Self-test: what the DUF1330 domain-containing protein favors in a minibinder

The target is the DUF1330 domain-containing protein from Pseudomonadota, and the binder is an 83-residue minibinder.

Target sequence: MALGDQEPVYMINLVRYRAEADYGGKAELAACTGREAYFQRYAPAFNQVAAGEDYSVFWVGNVRGVLVGTPDEAWDDIVIVRYSNFATLRRILENPAYEKNAALHRRAALADWKFIVTTQPDLPK

Starting binder, the first baseline: DVLRIYNELAEKAKEAARKGSEESLEELLKEVEKEIEENGLTLEEVENLGFILSVVFQSSKGFDEKLFKELKEFFKEILKELR

Folding the sequences together gives this model.
Amino acid sequence: MALGDQEPVYMINLVRYRAEADYGGKAELAACTGREAYFQRYAPAFNQVAAGEDYSVFWVGNVRGVLVGTPDEAWDDIVIVRYSNFATLRRILENPAYEKNAALHRRAALADWKFIVTTQPDLPK
Amino acid sequence: DVLRIYNELAEKAKEAARKGSEESLEELLKEVEKEIEENGLTLEEVENLGFILSVVFQSSKGFDEKLFKELKEFFKEILKELR
Repeated sequence: MALGDQEPVYMINLVRYRAEADYGGKAELAACTGREAYFQRYAPAFNQVAAGEDYSVFWVGNVRGVLVGTPDEAWDDIVIVRYSNFATLRRILENPAYEKNAALHRRAALADWKFIVTTQPDLPK
Repeated sequence: DVLRIYNELAEKAKEAARKGSEESLEELLKEVEKEIEENGLTLEEVENLGFILSVVFQSSKGFDEKLFKELKEFFKEILKELR
């Protein structure tokens, strides 16, 4: 992605959780909700894979409602993560450790998701 | 532009991952080759595409390790050819 080469990207994650995390019956893990799998399993695993990389959680918001919009626009949480550039994001997610140790938890946690790339413009203060 | 191509292929990749069959992956990869050639995607653009499609497969309920490895191998080979 050309626009992310030289500048930070703020990746917007719109997520909707499964009521019960779904590992397809193959994982030897205690049962939990999708939200629990996301924050208690995926997030720590992601942080371990990404250790030393230039990234940070910019925002985590619990969606309390859609004041103007339709029900299909409702998400459970909005998670925004800043990466120093798009290559940093790629390096983290393409690390074999991500597939091995983290991706399974994200997959088990989420019923639906959107992954939107943004950059922060230079705006007058 | 390339972002539209990414989005269109990502949506097709969601369907391929949902079906979870060799046939659906083969159909996706033919479309990928077509888009790369027809739009003259650069090396970096193809790297980003491989990344995006990998995220889709890794995030899909129908995740299949064998198909995921095939997807990665396909992009490894295409990137070798673009060098």

Structures and outcomes alike are computed: each verdict on binding is a prediction that rests on a modelled interface, not a measurement.

Q: Step 1 makes Lys14Asp + Glu47Gln, one change in the binder's first helix and one in its third. What happens to predicted binding?

A: It is greatly reduced, and the baseline stays as it is. In the baseline, binder Lys14 lies near target Lys114, a like charge, while binder Glu47 forms a salt bridge with target Arg90. The variant has no reliably modelled placement, so its new contacts can't be read. Neutral Gln47 can't form that salt bridge, which may contribute, but the two changes are not separated.

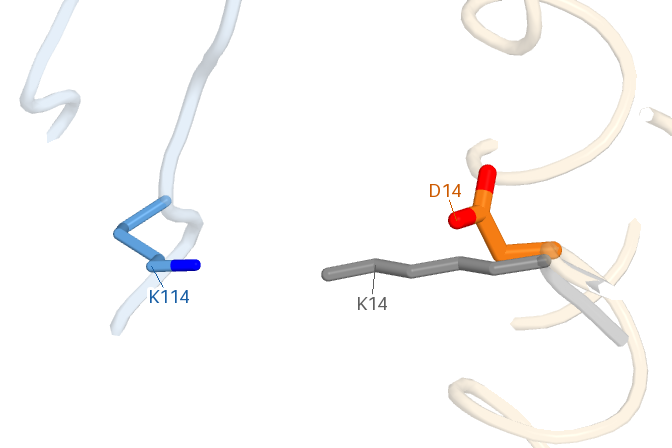
Lys14Asp, with the old side chain gray, the new one orange and target Lys114 blue; the variant is laid onto the earlier design's pose. These views use one predicted model apiece and draw its polar contacts as dashes; the text goes by what most predictions agree on, which may be fewer bonds.

Q: Step 2 makes Gln58Leu + Ser59Gln, neighbors near the end of the binder's third helix. Does predicted binding rise or fall?

A: Predicted binding is improved, and both changes join the baseline. Gln58 packs against target Tyr98; Leu58 reaches Tyr98, Glu99 and Ala103, and the backbone hydrogen bond from this position to target Arg107 remains. Ser59 hydrogen-bonds to target Arg106 and packs on Trp113. Gln59 keeps both contacts and adds a hydrogen bond to Tyr98 and one from its own backbone to Trp113. Elsewhere, binder Lys14 gains a salt bridge with target Asp112, while Glu47 loses its salt bridge with Arg90. A likely reason for the gain is that greasy Leu58 suits the packing surface better than polar Gln, though the pair is tested only together.

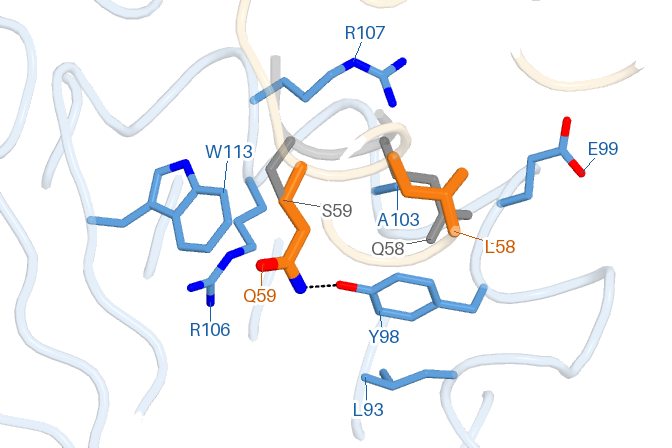
Gln58Leu + Ser59Gln, with target Leu93, Tyr98, Glu99, Ala103, Arg106, Arg107 and Trp113.

Q: Step 3 makes Tyr6Phe in the first helix, Val56Ile in the third, Ser60Arg in the loop that follows, and Phe68Tyr in the fourth helix. How does the set compare with the baseline?

A: Predicted binding is greatly reduced, so none of the four is kept. Tyr6 packs on target Leu3, whereas Phe6 shifts to Met1. Val56 has only a slight touch on Trp113, and Ile56 has no lasting contact. Residue 68 packs on Glu99 either way. Lys14 loses both its salt bridge with Asp112 and its hydrogen bond to the backbone of Trp113. Arg60 sits lightly against target Arg107, and two positive charges there may be unfavorable, but no single change can be blamed.

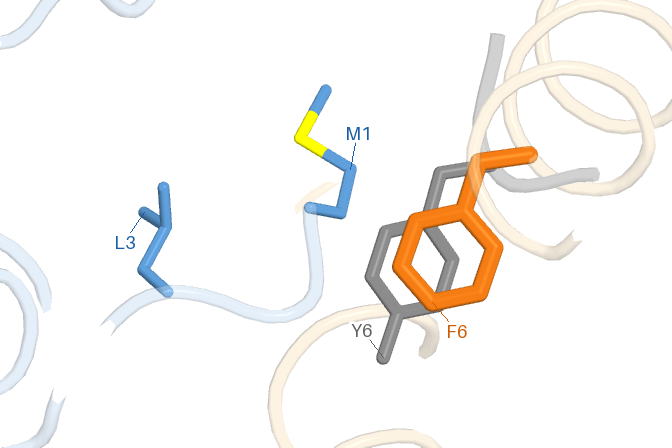
Tyr6Phe, with target Met1 and Leu3.

Q: Step 4 makes Glu47Arg, Phe51Trp and Leu58Ala along the third helix, plus Phe63Leu in the loop. What is the prediction?

A: Greatly reduced binding; the baseline is unchanged. There, Phe51 packs against target Phe86, Leu89, Arg90, Leu93 and Glu94, Leu58 covers Tyr98, Glu99 and Ala103, Phe63 packs on Arg107, and Glu47 makes slight contact with Arg90. The model finds no dependable placement for the variant. One plausible factor is the small Ala58, which has less surface to pack with than Leu, but the four changes are entangled.

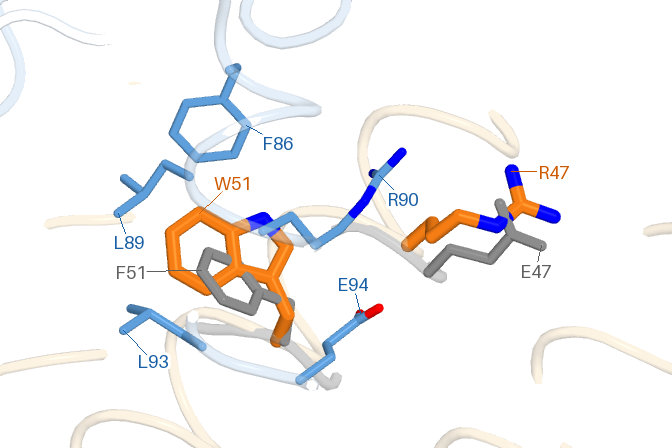
Phe51Trp + Glu47Arg, with target Phe86, Leu89, Arg90, Leu93 and Glu94.

Q: Step 5 makes Leu3Val in the first helix, Glu44Lys and Leu58Phe in the third, and Phe68Leu in the fourth. Where does predicted binding go?

A: It is greatly reduced, and nothing is carried forward. Val3 only grazes target Met1 and Leu3, where Leu3 of the binder packs on the target's Leu3. Lys44 swaps a faint touch on Ala2 for a position near Arg90, a like charge. Phe58 holds Tyr98 and Ala103 but drops Glu99, and Leu68 merely brushes Glu99, where Phe68 packs. Gln59 also loses its backbone hydrogen bond to Trp113. Smaller side chains at 3 and 68 probably bury less surface, though the share of each change is unknown.

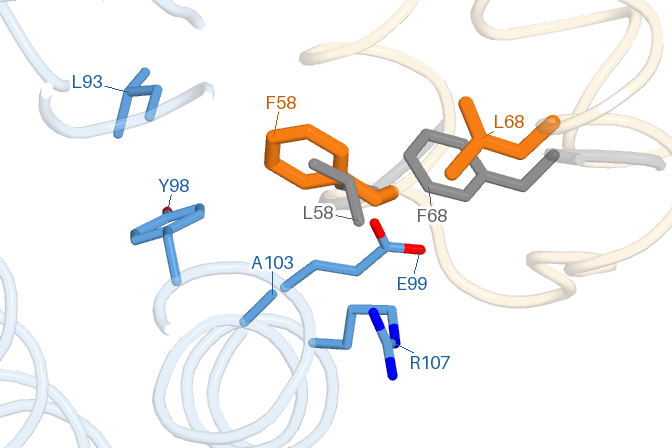
Leu58Phe + Phe68Leu, with target Leu93, Tyr98, Glu99, Ala103 and Arg107.

Q: Step 6 makes Leu3Phe in the first helix and Val56Glu in the third. Is this pair predicted to help?

A: No: predicted binding is greatly reduced, and the baseline stands. Before the changes, binder Leu3 packs on target Leu3, and Val56 lightly meets Trp113. Afterwards the modelled placement is too uncertain to interpret. Glu56 would put a charge where a greasy side chain faces an aromatic one, a possible but untested cause.

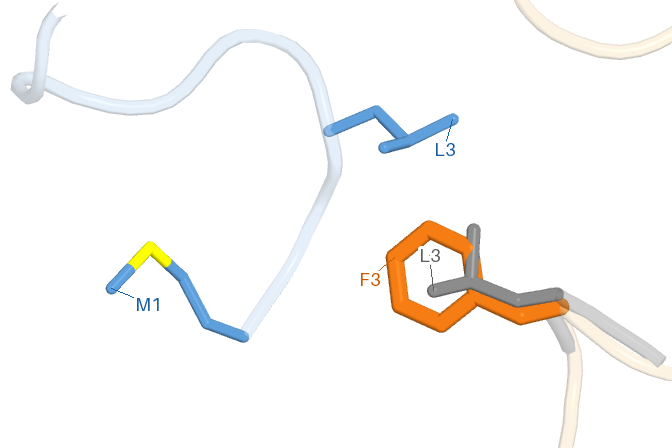
Leu3Phe laid onto the earlier design's pose, with target Met1 and Leu3.

Q: Step 7 makes Glu44Gln + Leu58Phe, both in the third helix. What does the model predict?

A: Binding is again predicted to be greatly reduced, and neither change is kept. Gln44 lightly touches target Asp5 instead of Ala2. Phe58 packs on Glu99 but loses Tyr98 and Ala103, while its backbone hydrogen bond to Arg107 survives. Glu47 regains its salt bridge with Arg90, yet Lys14 loses its contacts with Asp112 and Trp113. The bulkier ring at 58 may fit this surface less well than Leu, though Gln44 changes at the same time.

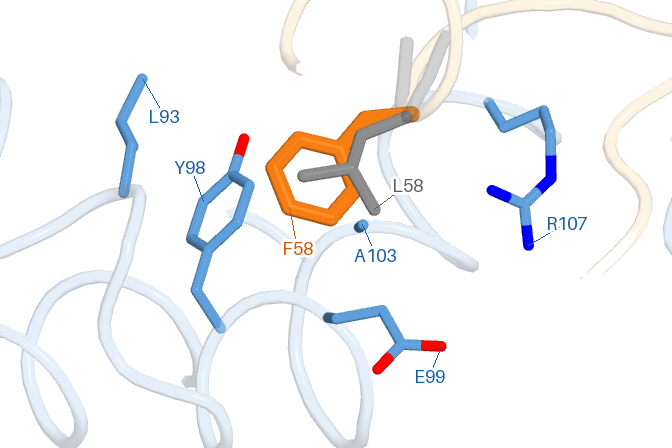
Leu58Phe, with target Leu93, Tyr98, Glu99, Ala103 and Arg107.

Q: Step 8 makes Lys14Arg in the first helix, Asn48Leu in the third, Phe63Trp in the loop and Phe68Tyr in the fourth helix. Does the set beat the baseline?

A: It does not; predicted binding is greatly reduced. Lys14 has a salt bridge with target Asp112, a hydrogen bond to the backbone of Trp113 and packing on Trp113, and Arg14 keeps no steady contact. Leu48 gains packing on Phe86, Trp63 adds Glu99 to Arg107, and Tyr68 still packs on Glu99. Binder Leu3 and Tyr6 both come away from target Leu3. Arg carries the same charge as Lys, so charge alone doesn't explain the loss at 14; its larger size may matter.

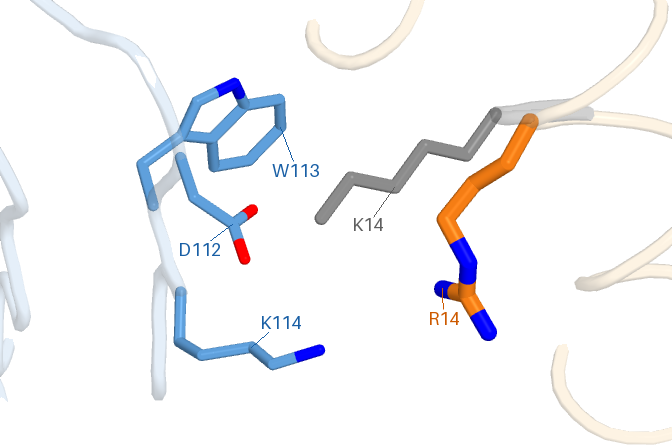
Lys14Arg, with target Asp112, Trp113 and Lys114.

Q: Step 9 makes a single change, Ser60Thr, in the loop after the third helix. What is its effect?

A: Predicted binding is improved, and Thr60 enters the baseline. Its own contacts hardly differ: Ser and Thr alike lie lightly against target Arg107 and Trp113. Elsewhere, binder Leu3 now packs on Ala2, and Glu44 comes near Asp5, a like charge. These contacts don't clearly account for the gain.

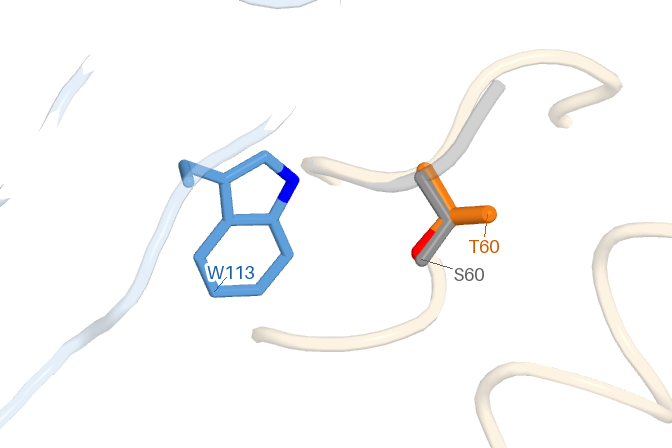
Ser60Thr, with target Trp113.

Q: Step 10 makes Glu44Gln alone, in the third helix. Which way does the prediction move?

A: Predicted binding is plainly reduced, so Glu44 stays. Glu44 sits near target Asp5 with the same negative charge, whereas neutral Gln44 forms a hydrogen bond to Asp5. That looks like a local gain, and the contacts don't explain why the overall prediction falls.

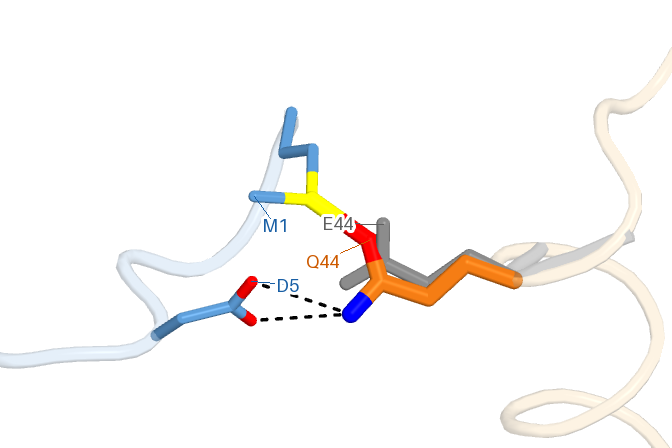
Glu44Gln, with target Met1 and Asp5.

Q: Step 11 makes Leu3Met in the first helix and Phe51Tyr, Ile52Pro and Leu58Ile in the third. How does it fare?

A: Predicted binding is greatly reduced, and the baseline keeps its residues. Leu3 packs on target Ala2, Phe51 on its cluster from Phe86 to Glu94, and Leu58 on Tyr98, Glu99 and Ala103; Ile52 only grazes Leu3. No trustworthy arrangement emerges for the variant. Proline is a poor fit inside a helix, so Pro52 is a reasonable suspect, but the step can't isolate it.

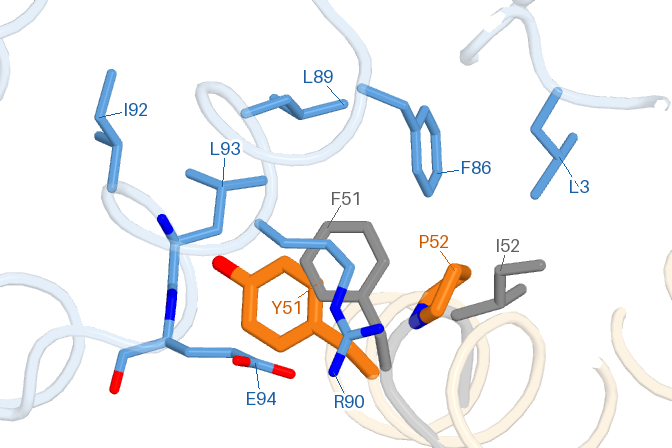
Phe51Tyr + Ile52Pro laid onto the earlier design's pose, with target Leu3, Phe86, Leu89, Arg90, Ile92, Leu93 and Glu94.

Q: Step 12 makes Phe63Tyr alone, in the loop before the fourth helix. What changes?

A: Predicted binding is essentially unchanged, and Phe63 remains in the baseline. Tyr63 still packs on target Arg107 and adds a hydrogen bond to Glu99, while binder Val55 loses its packing on Phe115. The added polar contact may simply be offset by that loss.

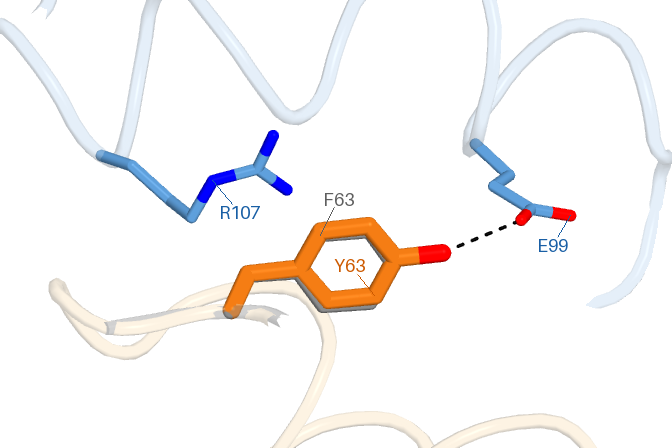
Phe63Tyr, with target Glu99 and Arg107.

Q: Step 13 makes Tyr6Phe in the first helix, Asn48Asp and Val55Pro in the third, and Phe63Val in the loop. What follows?

A: Predicted binding is greatly reduced, and all four changes are dropped. In the baseline, Tyr6 packs on target Leu3, Asn48 packs on Leu3 and hydrogen-bonds to Arg90, Val55 packs on Leu93 and Phe115, and Phe63 packs on Arg107. The variant's position on the target is unresolved. Pro55 probably disturbs the helix, though its effect is not tested separately.

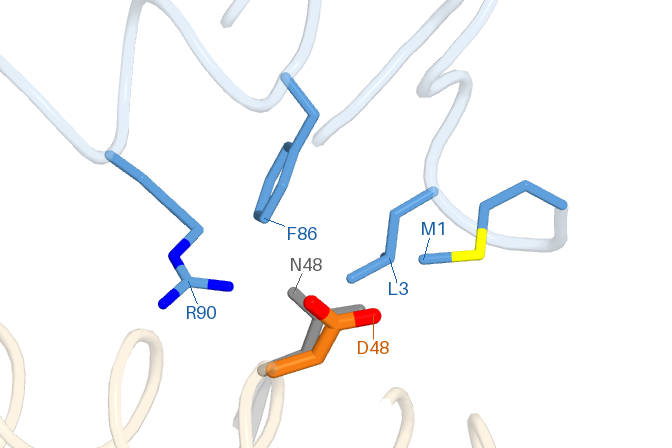
Asn48Asp laid onto the earlier design's pose, with target Met1, Leu3, Phe86 and Arg90.

Q: Step 14 makes Tyr6Val alone, in the first helix. Does losing the aromatic ring matter?

A: Predicted binding is about unchanged, and Tyr6 is retained. Tyr6 packs on target Leu3, while the smaller Val6 has no steady contact. Binder Asn48 gains packing on Met1, and Val55 loses Phe115. The contact made by Tyr6 therefore seems to add little by itself.

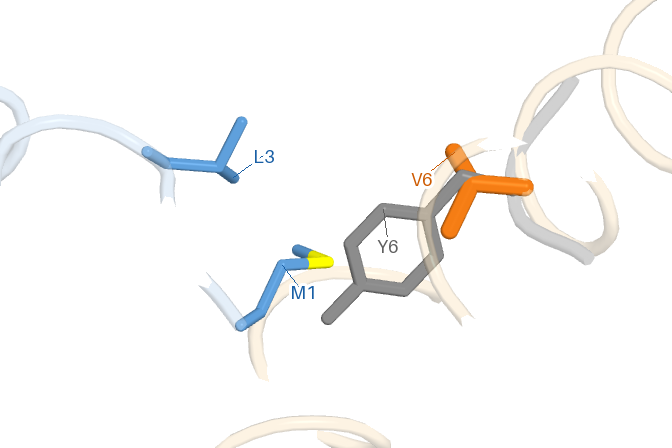
Tyr6Val, with target Met1 and Leu3.

Q: Step 15 makes Leu3Met in the first helix, Glu44Lys in the third, and Lys61Ser + Phe63Tyr in the loop. What is the outcome?

A: Predicted binding is improved, and all four changes enter the baseline. Met3 packs on target Ala2 and Leu3, where Leu3 of the binder reaches only Ala2. Lys44 leaves the like charge of Asp5 but comes near that of Arg90. Ser61 trades a salt bridge with Asp22 for a hydrogen bond to Arg18, and Tyr63 adds its hydrogen bond to Glu99 while still packing on Arg107. Phe63Tyr alone leaves the prediction level, so the gain probably depends on the other changes or on the combination.

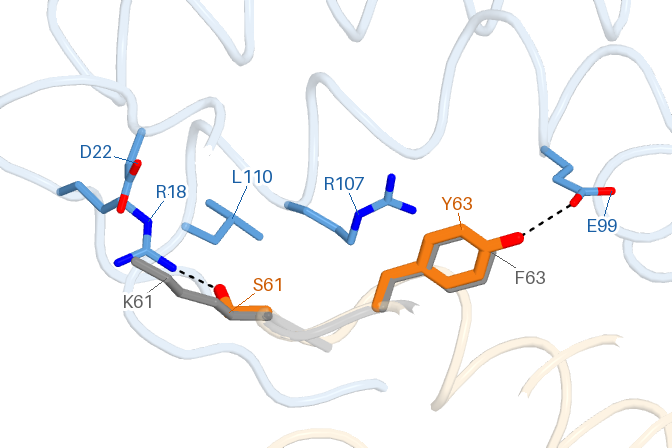
Lys61Ser + Phe63Tyr, with target Arg18, Asp22, Glu99, Arg107 and Leu110.

Q: Step 16 makes Glu11Arg in the first helix and Glu47Ala in the third. How is binding affected?

A: Predicted binding is greatly reduced, and both Glu residues stay. Each has only slight contact in the baseline, Glu11 with target Lys114 and Glu47 with Arg90. The variant can't be placed with confidence. Both changes remove a negative charge near a positive target residue, which may weaken attraction, but their effects are not separated.

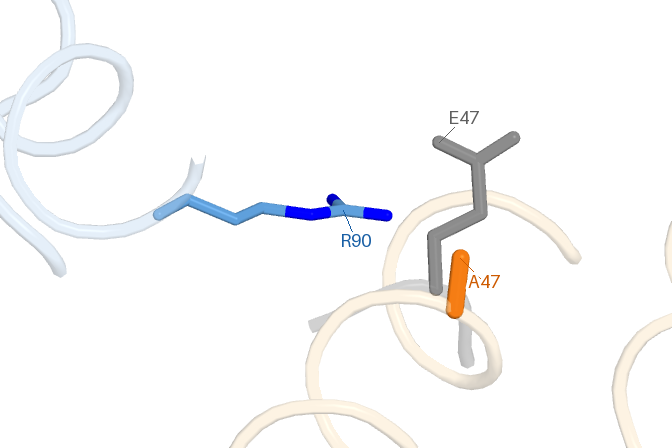
Glu47Ala laid onto the earlier design's pose, with target Arg90.

Q: Step 17 makes Glu47Arg + Phe51Leu, both in the third helix. What does the model say?

A: Predicted binding is greatly reduced, and the baseline holds. Phe51 packs on target Phe86, Leu89, Arg90, Leu93 and Glu94, with Glu47 lightly touching Arg90. Again, no firm placement is modelled. Arg47 would bring a positive charge toward Arg90, a likely handicap, while Leu51 gives up the aromatic ring; either or both could matter.

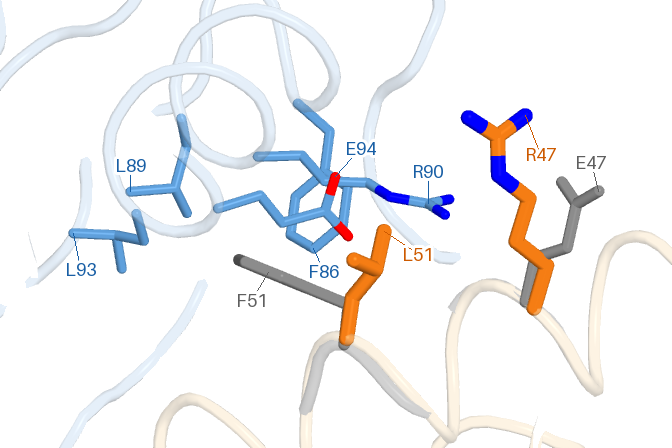
Phe51Leu + Glu47Arg laid onto the earlier design's pose, with target Phe86, Leu89, Arg90, Leu93 and Glu94.

The best design overall is the baseline set at step 15. It carries Leu3Met, Glu44Lys, Gln58Leu, Ser59Gln, Ser60Thr, Lys61Ser and Phe63Tyr, and its predicted binding is far better than that of the start.

Final binder: DVMRIYNELAEKAKEAARKGSEESLEELLKEVEKEIEENGLTLKEVENLGFILSVVFLQTSGYDEKLFKELKEFFKEILKELR

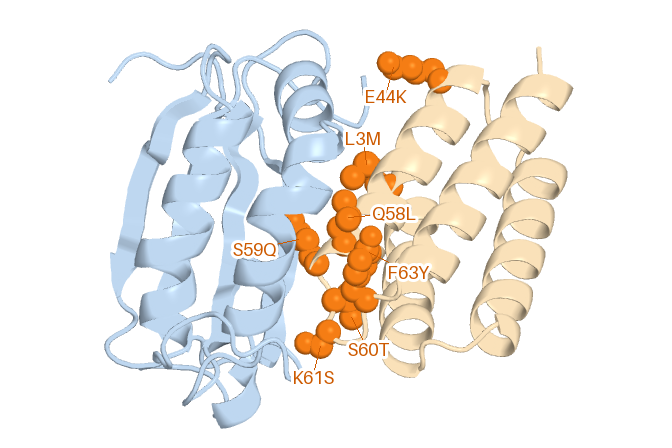
The whole final complex, with the target pale blue, the binder pale orange and the side chains that differ from the start as orange spheres.

What does this target want from a binder? The predictions favor a third helix that lays greasy side chains along the target's helices. Phe51 is the broadest anchor, covering Phe86 through Glu94; Trp, Tyr and Leu there all appear in greatly reduced sets, though never alone. Position 58 favors Leu over Tyr98, Glu99 and Ala103, while Phe, Ala and Ile occur only in reduced sets. Next to it, Gln59 offers polar contacts to Tyr98 and Arg106.

At the edge near Asp112 and Trp113, Lys14 is favored, and both sets that replace it do poorly. Glu47 is also best left alone: Gln, Arg and Ala all come in greatly reduced sets, although its contact with Arg90 is slight in the better designs. In the loop, Thr60 helps on its own, and Tyr63 is tolerated and can reach Glu99. Met3 and Lys44 belong to an improved set, but each also appears in a reduced one, so their value remains uncertain. Position 6 looks forgiving, since Val leaves the prediction unchanged.

The predictions advise against proline within the third helix, and they give reason for caution about extra positive charge facing Arg90, Arg107 or Lys114. Those warnings come from combined changes, so they are sensible suspicions rather than settled rules. A better-looking local contact is no guarantee either: Gln44 gains a hydrogen bond, yet predicted binding falls.